# Changing a minibinder against a YqgF-like resolvase

Target sequence: MSAALGARAGNVLGFDFGLRCIGVAVGTTLAASARPLTALTAHSGAPDWRELDALLRAWSPLALVVGLPLDGDGSEQPITRAARGFAGQMHQRYGLDVHLCDERHSSQEAARRFATQRAAGQRRKRDAAQLDALAAAVILESWLSETSCTRTCAT

Starting binder sequence: STRERVRFYERRIARLQRIQAILFARQQRVLRQIQELQRDFPPDDRRAQRIIEELKERQYRLDRKLNRLLREIQRAFERLNREEDRLEREERAQ

Computed backbone of the complex, before any changes:
């Protein structure tokens, strides 16, 4: 799976799922870098699907990645189920593979948590959107790094 | 002052994000060139494959720059967040 994706030149979109806001980032399969792109307003985890459709058209990604917000001990939270639901909706709508990225790996997760903590207490909407998009980029970079080096996405 | 440091980091982030956009655009052009060659030539075309490998090397160099830049942006946001928290505490104490 990931070896075939790593051989194809193309874009991947990554998502930092949240009930009120979904961060979006873009990266490439022949590299392990990601760039913050934008953030989508969400209502109970539901984005404006027209905005997401436009991103899919603009970037024509080969695959999608969603950060999976597990508790530190690996147990699921209500937001975990919502993130899985979001991934399923994208798979159904776009016909693309959607990979779930376990966020418990400490260095990337710690950096992501720091960035997103400011979004929860933020003073301006623009700062929150930038932090959410940055978190998505960290998630996507982590996933791309693992995919380009090893096949670990089955777990 | 704390307010001056907040403005400094806001400007630094904006500048880093502009550089990020430029480098990412270059990476996207390289990606398109690889995609076009892979579409237009069979995989046993030696000249096309040589050009693809040169483009992949260029892609790797851009990737390293973009990875470092992402870390710089993260650090700048961390600094900004700390200064904004400090400013908020200073303003409440007045």
């Amino acid at each position: 799976m990931s070896a075939a994706l790593g051989a194809r030149a193309g874009n991947v979109l990554g998502f930092d799922f949240g009930l009120r806001c979904i961060g979006v980032a873009v990266g490439t399969t022949l590299a392990a870098s990601a760039r913050p792109l934008t953030a989508l307003t969400a209502h109970s985890g539901a984005p404006d699907w027209r905005e997401l459709d436009a991103l899919l058209r603009a970037w024509s990604p080969l695959a999608l990645v969603v950060g999976l917000p597990l508790d530190g001990d690996g147990s699921e939270q209500p937001i975990t189920r919502a993130a899985r639901g979001f991934a399923g909706q994208m798979h159904q709508r776009y016909g693309l593979d959607v990979h779930l990225c376990d966020e418990r790996h400490s260095s990337q997760e710690a950096a992501r948590r720091f960035a997103t903590q400011r979004a929860a207490g933020q003073r301006r909407k623009r700062d929150a959107a930038q932090l959410d998009a940055l978190a998505a980029a960290v998630i996507l970079e982590s996933w791309l790094s693992e995919t380009s080096c090893t096949r670990t996405c089955a777990t | 002052s704390t307010r001056e440091r907040v403005r400094f980091y806001e400007r630094r982030i904006a500048r880093l994000q502009r550089i990020q956009a430029i480098l990412f655009a270059r990476q996207q052009r390289v990606l398109r060139q690889i995609q076009e060659l892979q579409r237009d030539f069979p995989p046993d075309d030696r000249r096309a494959q040589r050009i693809i490998e040169e483009l992949k090397e260029r892609q790797y160099r851009l990737d390293r720059k973009l990875n470092r830049l992402l870390r710089e942006i993260q650090r700048a946001f961390e600094r900004l967040n700390r200064e904004e928290d400090r400013l908020e505490r200073e303003e409440r104490a007045q």

The target was a Holliday junction-type, YqgF-like resolvase from Rhodanobacteraceae, or possibly one domain of it. Two helices of the 94-residue binder covered the site. Helix 1 lay against target Ala9 to Asn11, Arg35 and Trp59. Helix 2 ran from the target's Leu30 to Ala34 loop across a helical surface that included Gln130, Leu134 and Glu141.

All structures and effects on binding described here were computed, not measured. Each variant was compared with the template, meaning the best design up to that point.

## Around the target's Asn11 and Leu30

Q28Y + I34M + F77Y gave a large predicted loss. In the template, binder Gln28 hydrogen-bonded to target Asn11 and rested against Trp59, while binder Ile34, also in helix 1, met target Leu30. Binder Phe77 in helix 2 covered target Gln130, Leu131 and Leu134. The variant could not be placed reliably on the target, and the loss could not be traced to any one change.

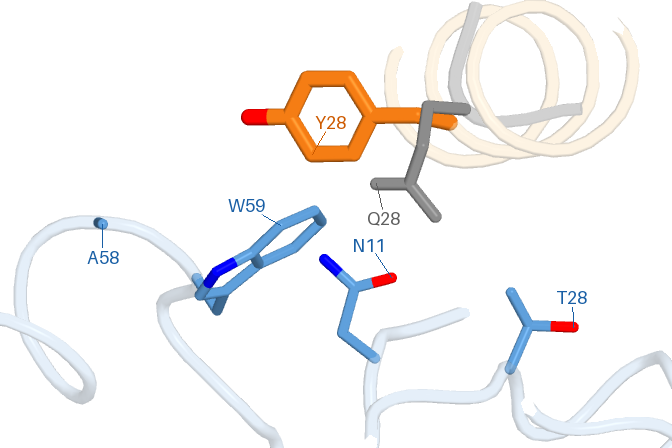
Q28Y beside target Asn11, Thr28, Ala58 and Trp59, with the old side chain in gray, the new one in orange and target residues in blue. Each close-up shows one of several predicted models, with close polar atoms joined by dashes; the text counts only contacts that most of the models share.

Q59V brought a predicted gain and became the template. Binder Gln59 in helix 2 had hydrogen-bonded to target Thr28, whereas valine sat against target Leu30. The binder shifted, bringing its Leu31, Lys56 and Tyr60 onto the same leucine, while its Asp63 lost hydrogen bonds to the loop backbone. Enclosing an exposed hydrophobic side chain probably outweighed the lost polar contacts.

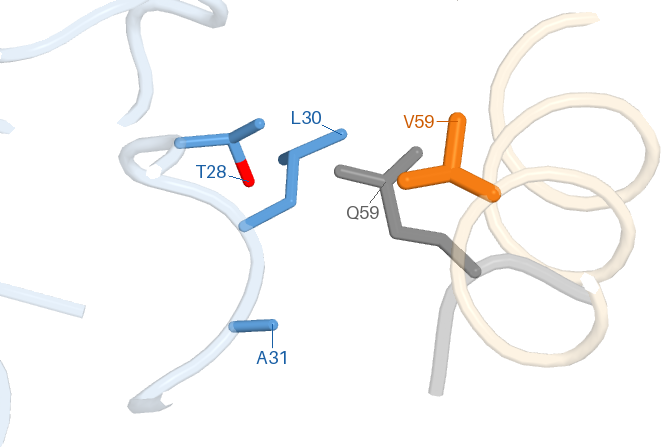
Q59V with target Thr28, Leu30 and Ala31.

## Helix 2 and the target's helical surface

L70M was predicted to be damaging and was discarded. Binder Leu70 had rested on target Pro36, but methionine only grazed that proline and Ala34. The more flexible, unbranched chain may have fitted this spot less closely.

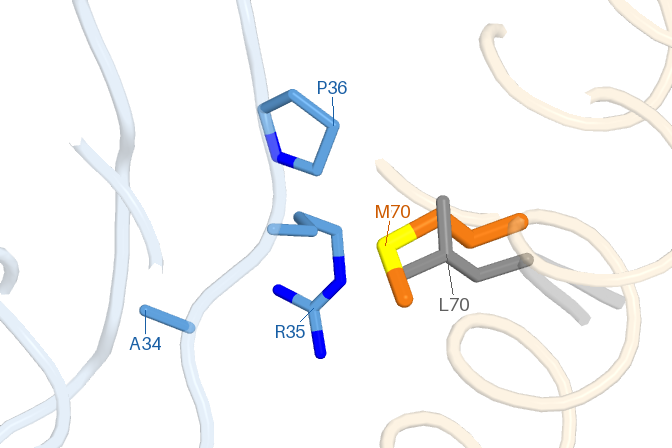
L70M near target Ala34, Arg35 and Pro36.

With Q74R came a large predicted loss, so glutamine stayed. Binder Gln74 had only brushed target Phe114 and Leu134, and arginine lay more fully against Leu134 and Val138. However, the binder moved: its Asn81 lost hydrogen bonds to target Arg126 and Asp127, and target Arg124 formed a salt bridge with binder Glu10 in place of Asp85. Closer local packing seemed to come at the expense of the fit farther along the helix.

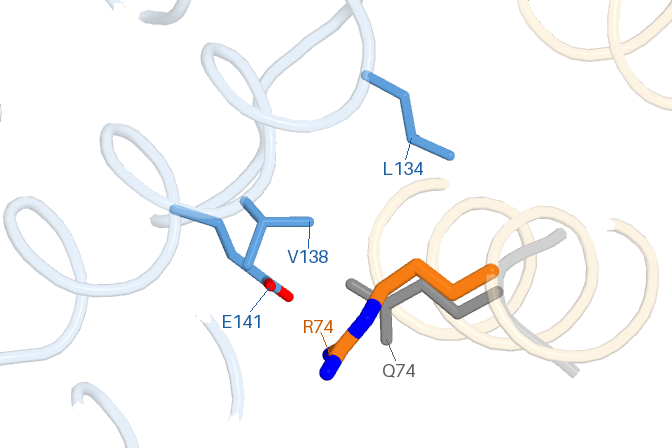
Q74R with target Leu134, Val138 and Glu141, the old binder superimposed on the new pose.

L80S produced a predicted loss and was not kept. Binder Leu80 had made only glancing contact with target Arg126, and serine had no lasting partner. A salt bridge from binder Glu88 to target Arg124 also disappeared. Serine favors helices less than leucine does, which may have loosened this stretch.

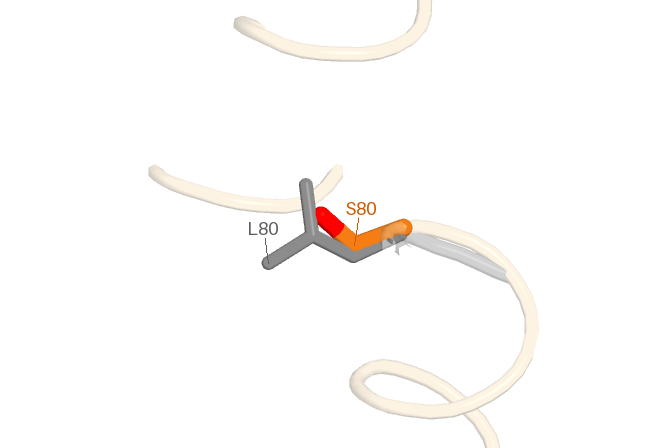
L80S, with the old binder overlaid on the new pose and no target residue near enough to draw.

## Helix 2, from the Leu30 loop to Arg123

N67Q was predicted to be advantageous and was carried forward. Binder Asn67 had hydrogen-bonded to target Arg35, while the longer glutamine lay against target Ser33. In the shifted pose, binder Asp63 regained its bond to the backbone of target Ala32, and binder Ile34 returned to target Leu30. Better seating on this loop may explain the gain, although binder Tyr60 drew back from Leu30 and binder Asn81 lost its hydrogen bonds.

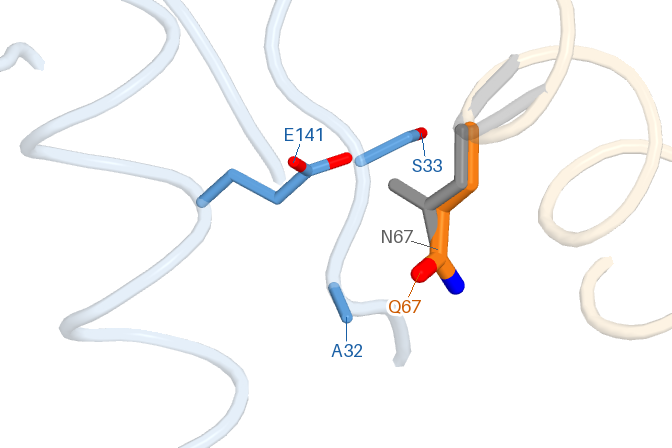
N67Q with target Ala32, Ser33 and Glu141, the old binder aligned to the new pose.

Y60R made no appreciable predicted difference, and the template stood. Binder Tyr60 now only skimmed target Leu30, and arginine found no steady contact, so there was probably little to lose. A hydrogen bond from binder Gln38 to the backbone of target Ala9 vanished without evident cost.

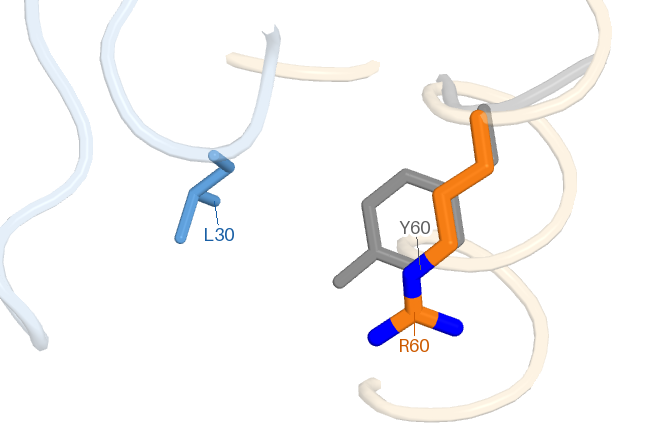
Y60R next to target Leu30.

N81S was predicted to be tolerated but was not adopted. Binder Asn81 had lain at the fringe of target Phe114, Arg123 and Leu131. The shorter serine gave up these marginal contacts, which apparently contributed little.

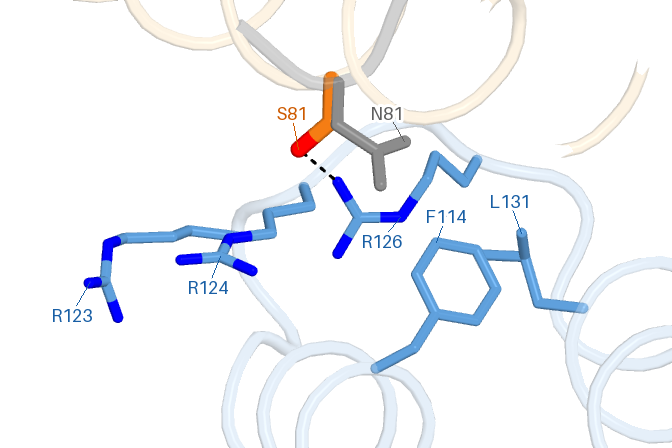
N81S among target Phe114, Arg123, Arg124, Arg126 and Leu131.

For L70S the prediction was neutral, leaving the template unchanged. Binder Leu70 had by now settled against target Pro36, Leu134, Ala137 and Glu141. Serine replaced that packing with a hydrogen bond to Glu141, whose carboxylate is a good acceptor for a hydroxyl. The bond may have compensated for the smaller contact surface.

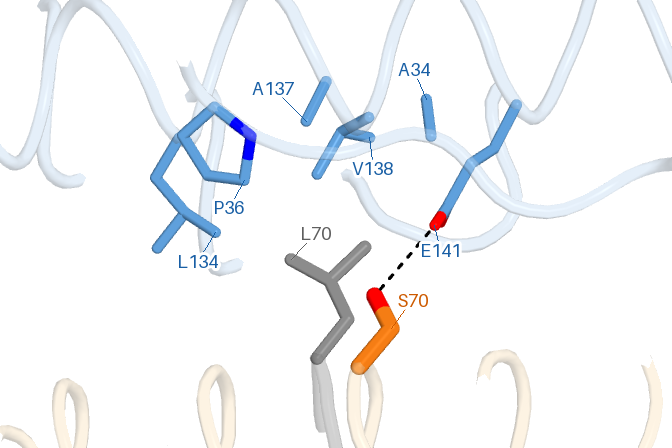
L70S with target Pro36, Leu134, Ala137 and Glu141 among its neighbors.

## The Asn11 strand, Leu30 and Gln130

Q28Y alone led to a large predicted loss and was rejected. Binder Gln28 had hydrogen-bonded to target Asn11, whereas tyrosine leaned on target Thr28. Nearby, binder Phe24 left target Trp59, and binder Leu31 left target Ala9 and Gly10. The bulky ring probably disturbed the seating of helix 1 besides removing the amide pairing.

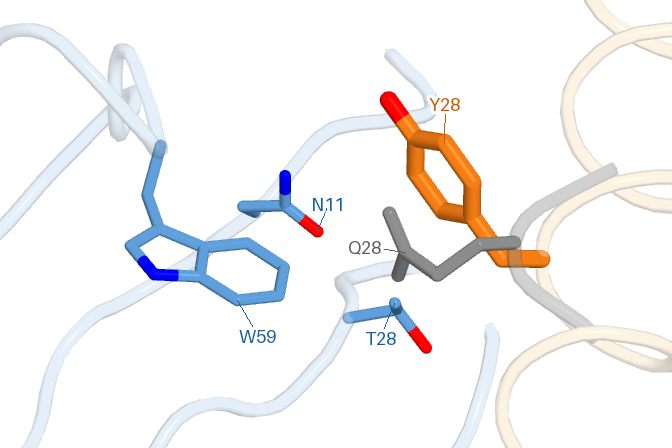
Q28Y with target Asn11, Thr28 and Trp59.

K56V yielded neither a predicted gain nor a loss, and lysine remained. Binder Lys56 in helix 2 had lain against target Leu30, a contact that the shorter valine did not maintain. This part of the cluster around Leu30 appeared dispensable.

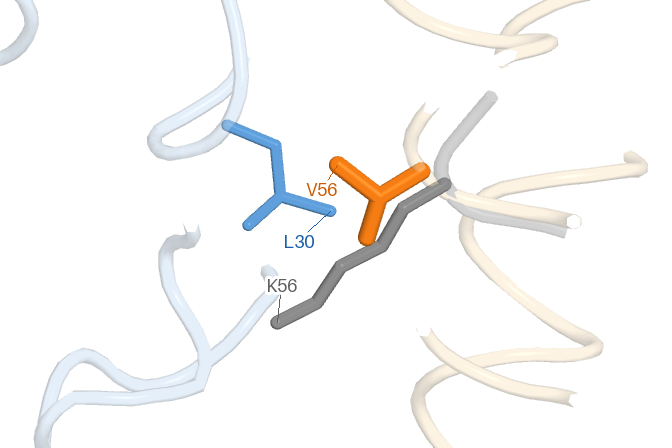
K56V beside target Leu30.

Y60R + F77L + N81S was predicted to be damaging and was set aside. Binder Phe77 had spanned target Asp127, Gln130, Leu131 and Leu134, but leucine reached only Gln130. Binder Arg60 had no stable partner, and binder Ser81 hydrogen-bonded to target Arg123. Since Y60R and N81S had each been neutral on this template, losing the aromatic ring was the likeliest cause, though a combined effect remained possible.

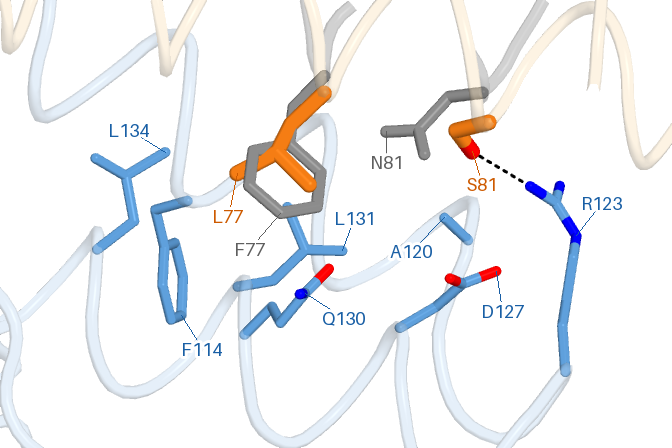
F77L + N81S with surrounding target residues, including Arg123, Asp127, Gln130, Leu131 and Leu134.

Q28T caused a large predicted loss, and the template kept glutamine. Threonine still hydrogen-bonded to target Asn11, so that bond alone was not enough. Binder Leu31 lost contact with target Thr28, binder Ile34 with target Leu30, and binder Asp63 with the backbone of target Ala32. A short, branched side chain may have reached Asn11 only by displacing other parts of the interface.

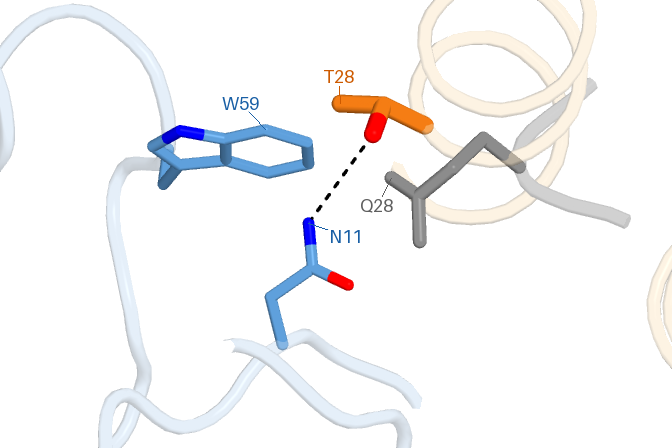
Q28T facing target Asn11 and Trp59.

## Around the target's Arg35 and Ser33

F24E + Y60R + N81S gave a predicted gain, and all three changes entered the template. Binder Phe24 in helix 1 had lain against target Val26, Arg35 and Trp59. Glutamate kept the latter two contacts and added a salt bridge to the positively charged Arg35. As the pose shifted, binder Arg60 hydrogen-bonded to the backbone of target Leu30, binder Ser81 to target Arg126, and binder Gln67 to the backbone of target Ala34.

The charge pair was a plausible source of the gain. However, F24E was never tested alone, and its two individually neutral companions had found new partners, so the credit belonged to the set.

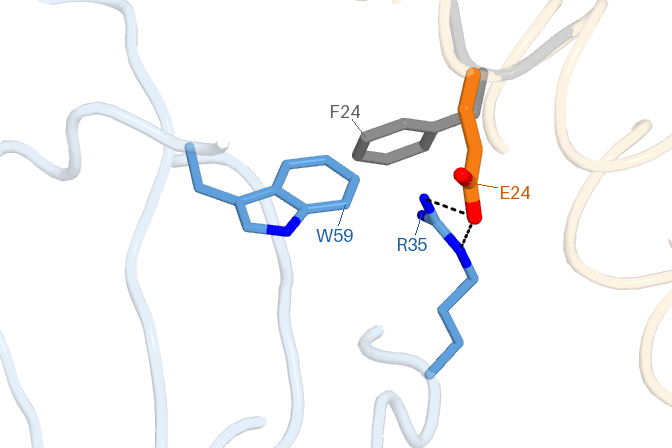
F24E with target Arg35 and Trp59, the old binder superimposed on the new pose.

D63S was predicted to be severely damaging and was dropped. Binder Asp63 in helix 2 had hydrogen-bonded to target Ser33, while serine scarcely reached Ala31 and Ser33. Binder Gln67 also lost its hold on the loop, and binder Gln38 its bond to target Ala9. The carboxylate probably helped to position the binder as a whole.

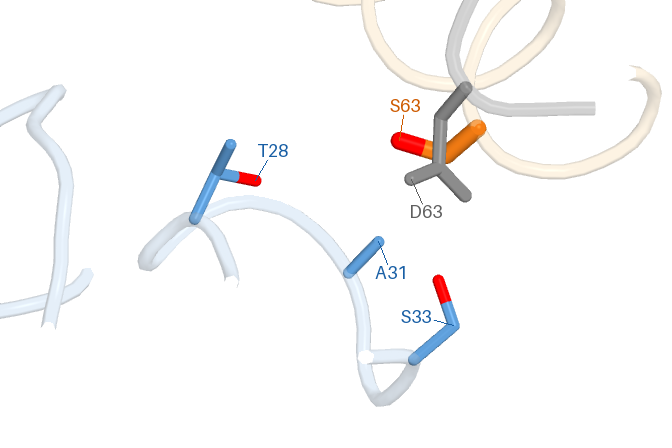
D63S near target Thr28, Ala31 and Ser33.

## Positions across both binder helices

I22P was predicted to be tolerated, with no gain to carry forward. Neither residue at this helix 1 position made steady contact with the target. Proline usually disrupts a helix, and the contacts did not explain why it cost nothing here.

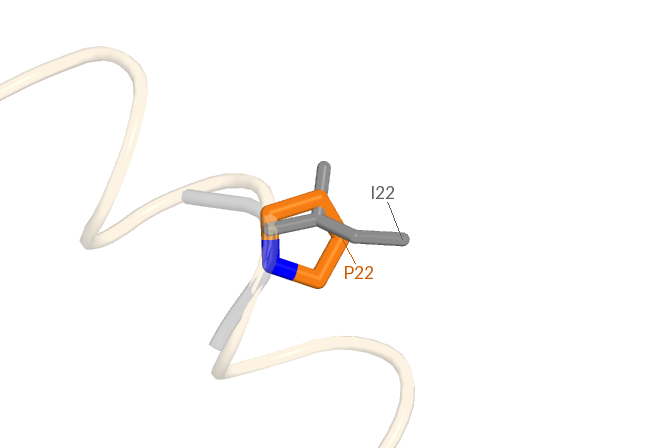
I22P, with no target residue close enough to show.

Q28N + V59L + F77T resulted in a predicted loss and was not retained. Binder Asn28 kept the bond to target Asn11 but lacked glutamine's contact with target Trp59. Binder Leu59 still met target Leu30, and binder Thr77 still met target Arg126 and Gln130. Elsewhere, binder Arg60 lost its backbone bond and binder Gln67 its packing against target Ser33. Altered side-chain sizes may have spoiled the fit, but no single change could be blamed.

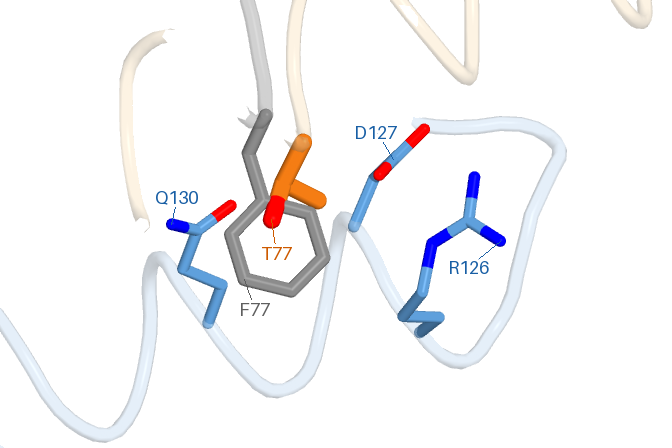
F77T with target Arg126, Asp127 and Gln130.

## The whole interface

The best design carried F24E + Q59V + Y60R + N67Q + N81S. It showed a large predicted gain over the start, and its interface was modelled with confidence.

Final binder sequence: STRERVRFYERRIARLQRIQAILEARQQRVLRQIQELQRDFPPDDRRAQRIIEELKERVRRLDRKLQRLLREIQRAFERLSREEDRLEREERAQ

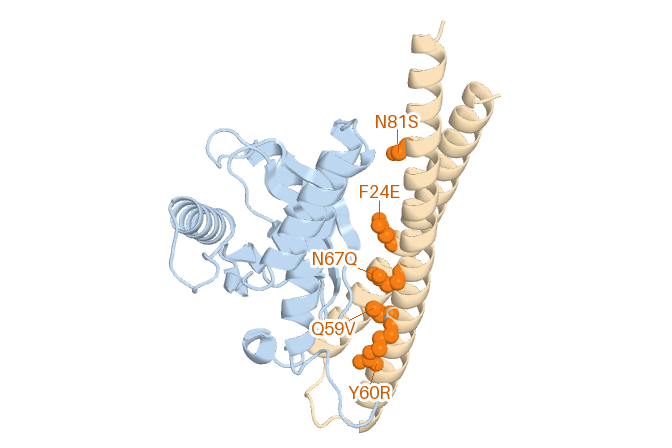
The final complex, with the target in pale blue, the binder in pale orange and side chains that differ from the start as orange spheres.

On binder helix 1, the predictions favored glutamine at position 28, long enough to bond with target Asn11 while touching Trp59. Glutamate at 24, opposite target Arg35, was favored in combination with the hydrogen-bonding Arg60 and Ser81 of helix 2. At the target's Leu30 to Ala34 loop, the preferred binder residues were a hydrophobic valine at 59, a hydrogen-bonding aspartate at 63 and glutamine at 67. Farther along, an aromatic ring at 77 seemed useful, though it was never changed alone, and binder Glu84, Asp85 and Glu88 supplied negative charge opposite target Arg124.

The predictions argued most strongly against tyrosine or threonine at binder position 28, serine at 63 and arginine at 74, and also against methionine at 70 and serine at 80. They generally favored side chains that suited their immediate partner while leaving both helices seated, since keeping or adding a local contact did not by itself ensure a gain.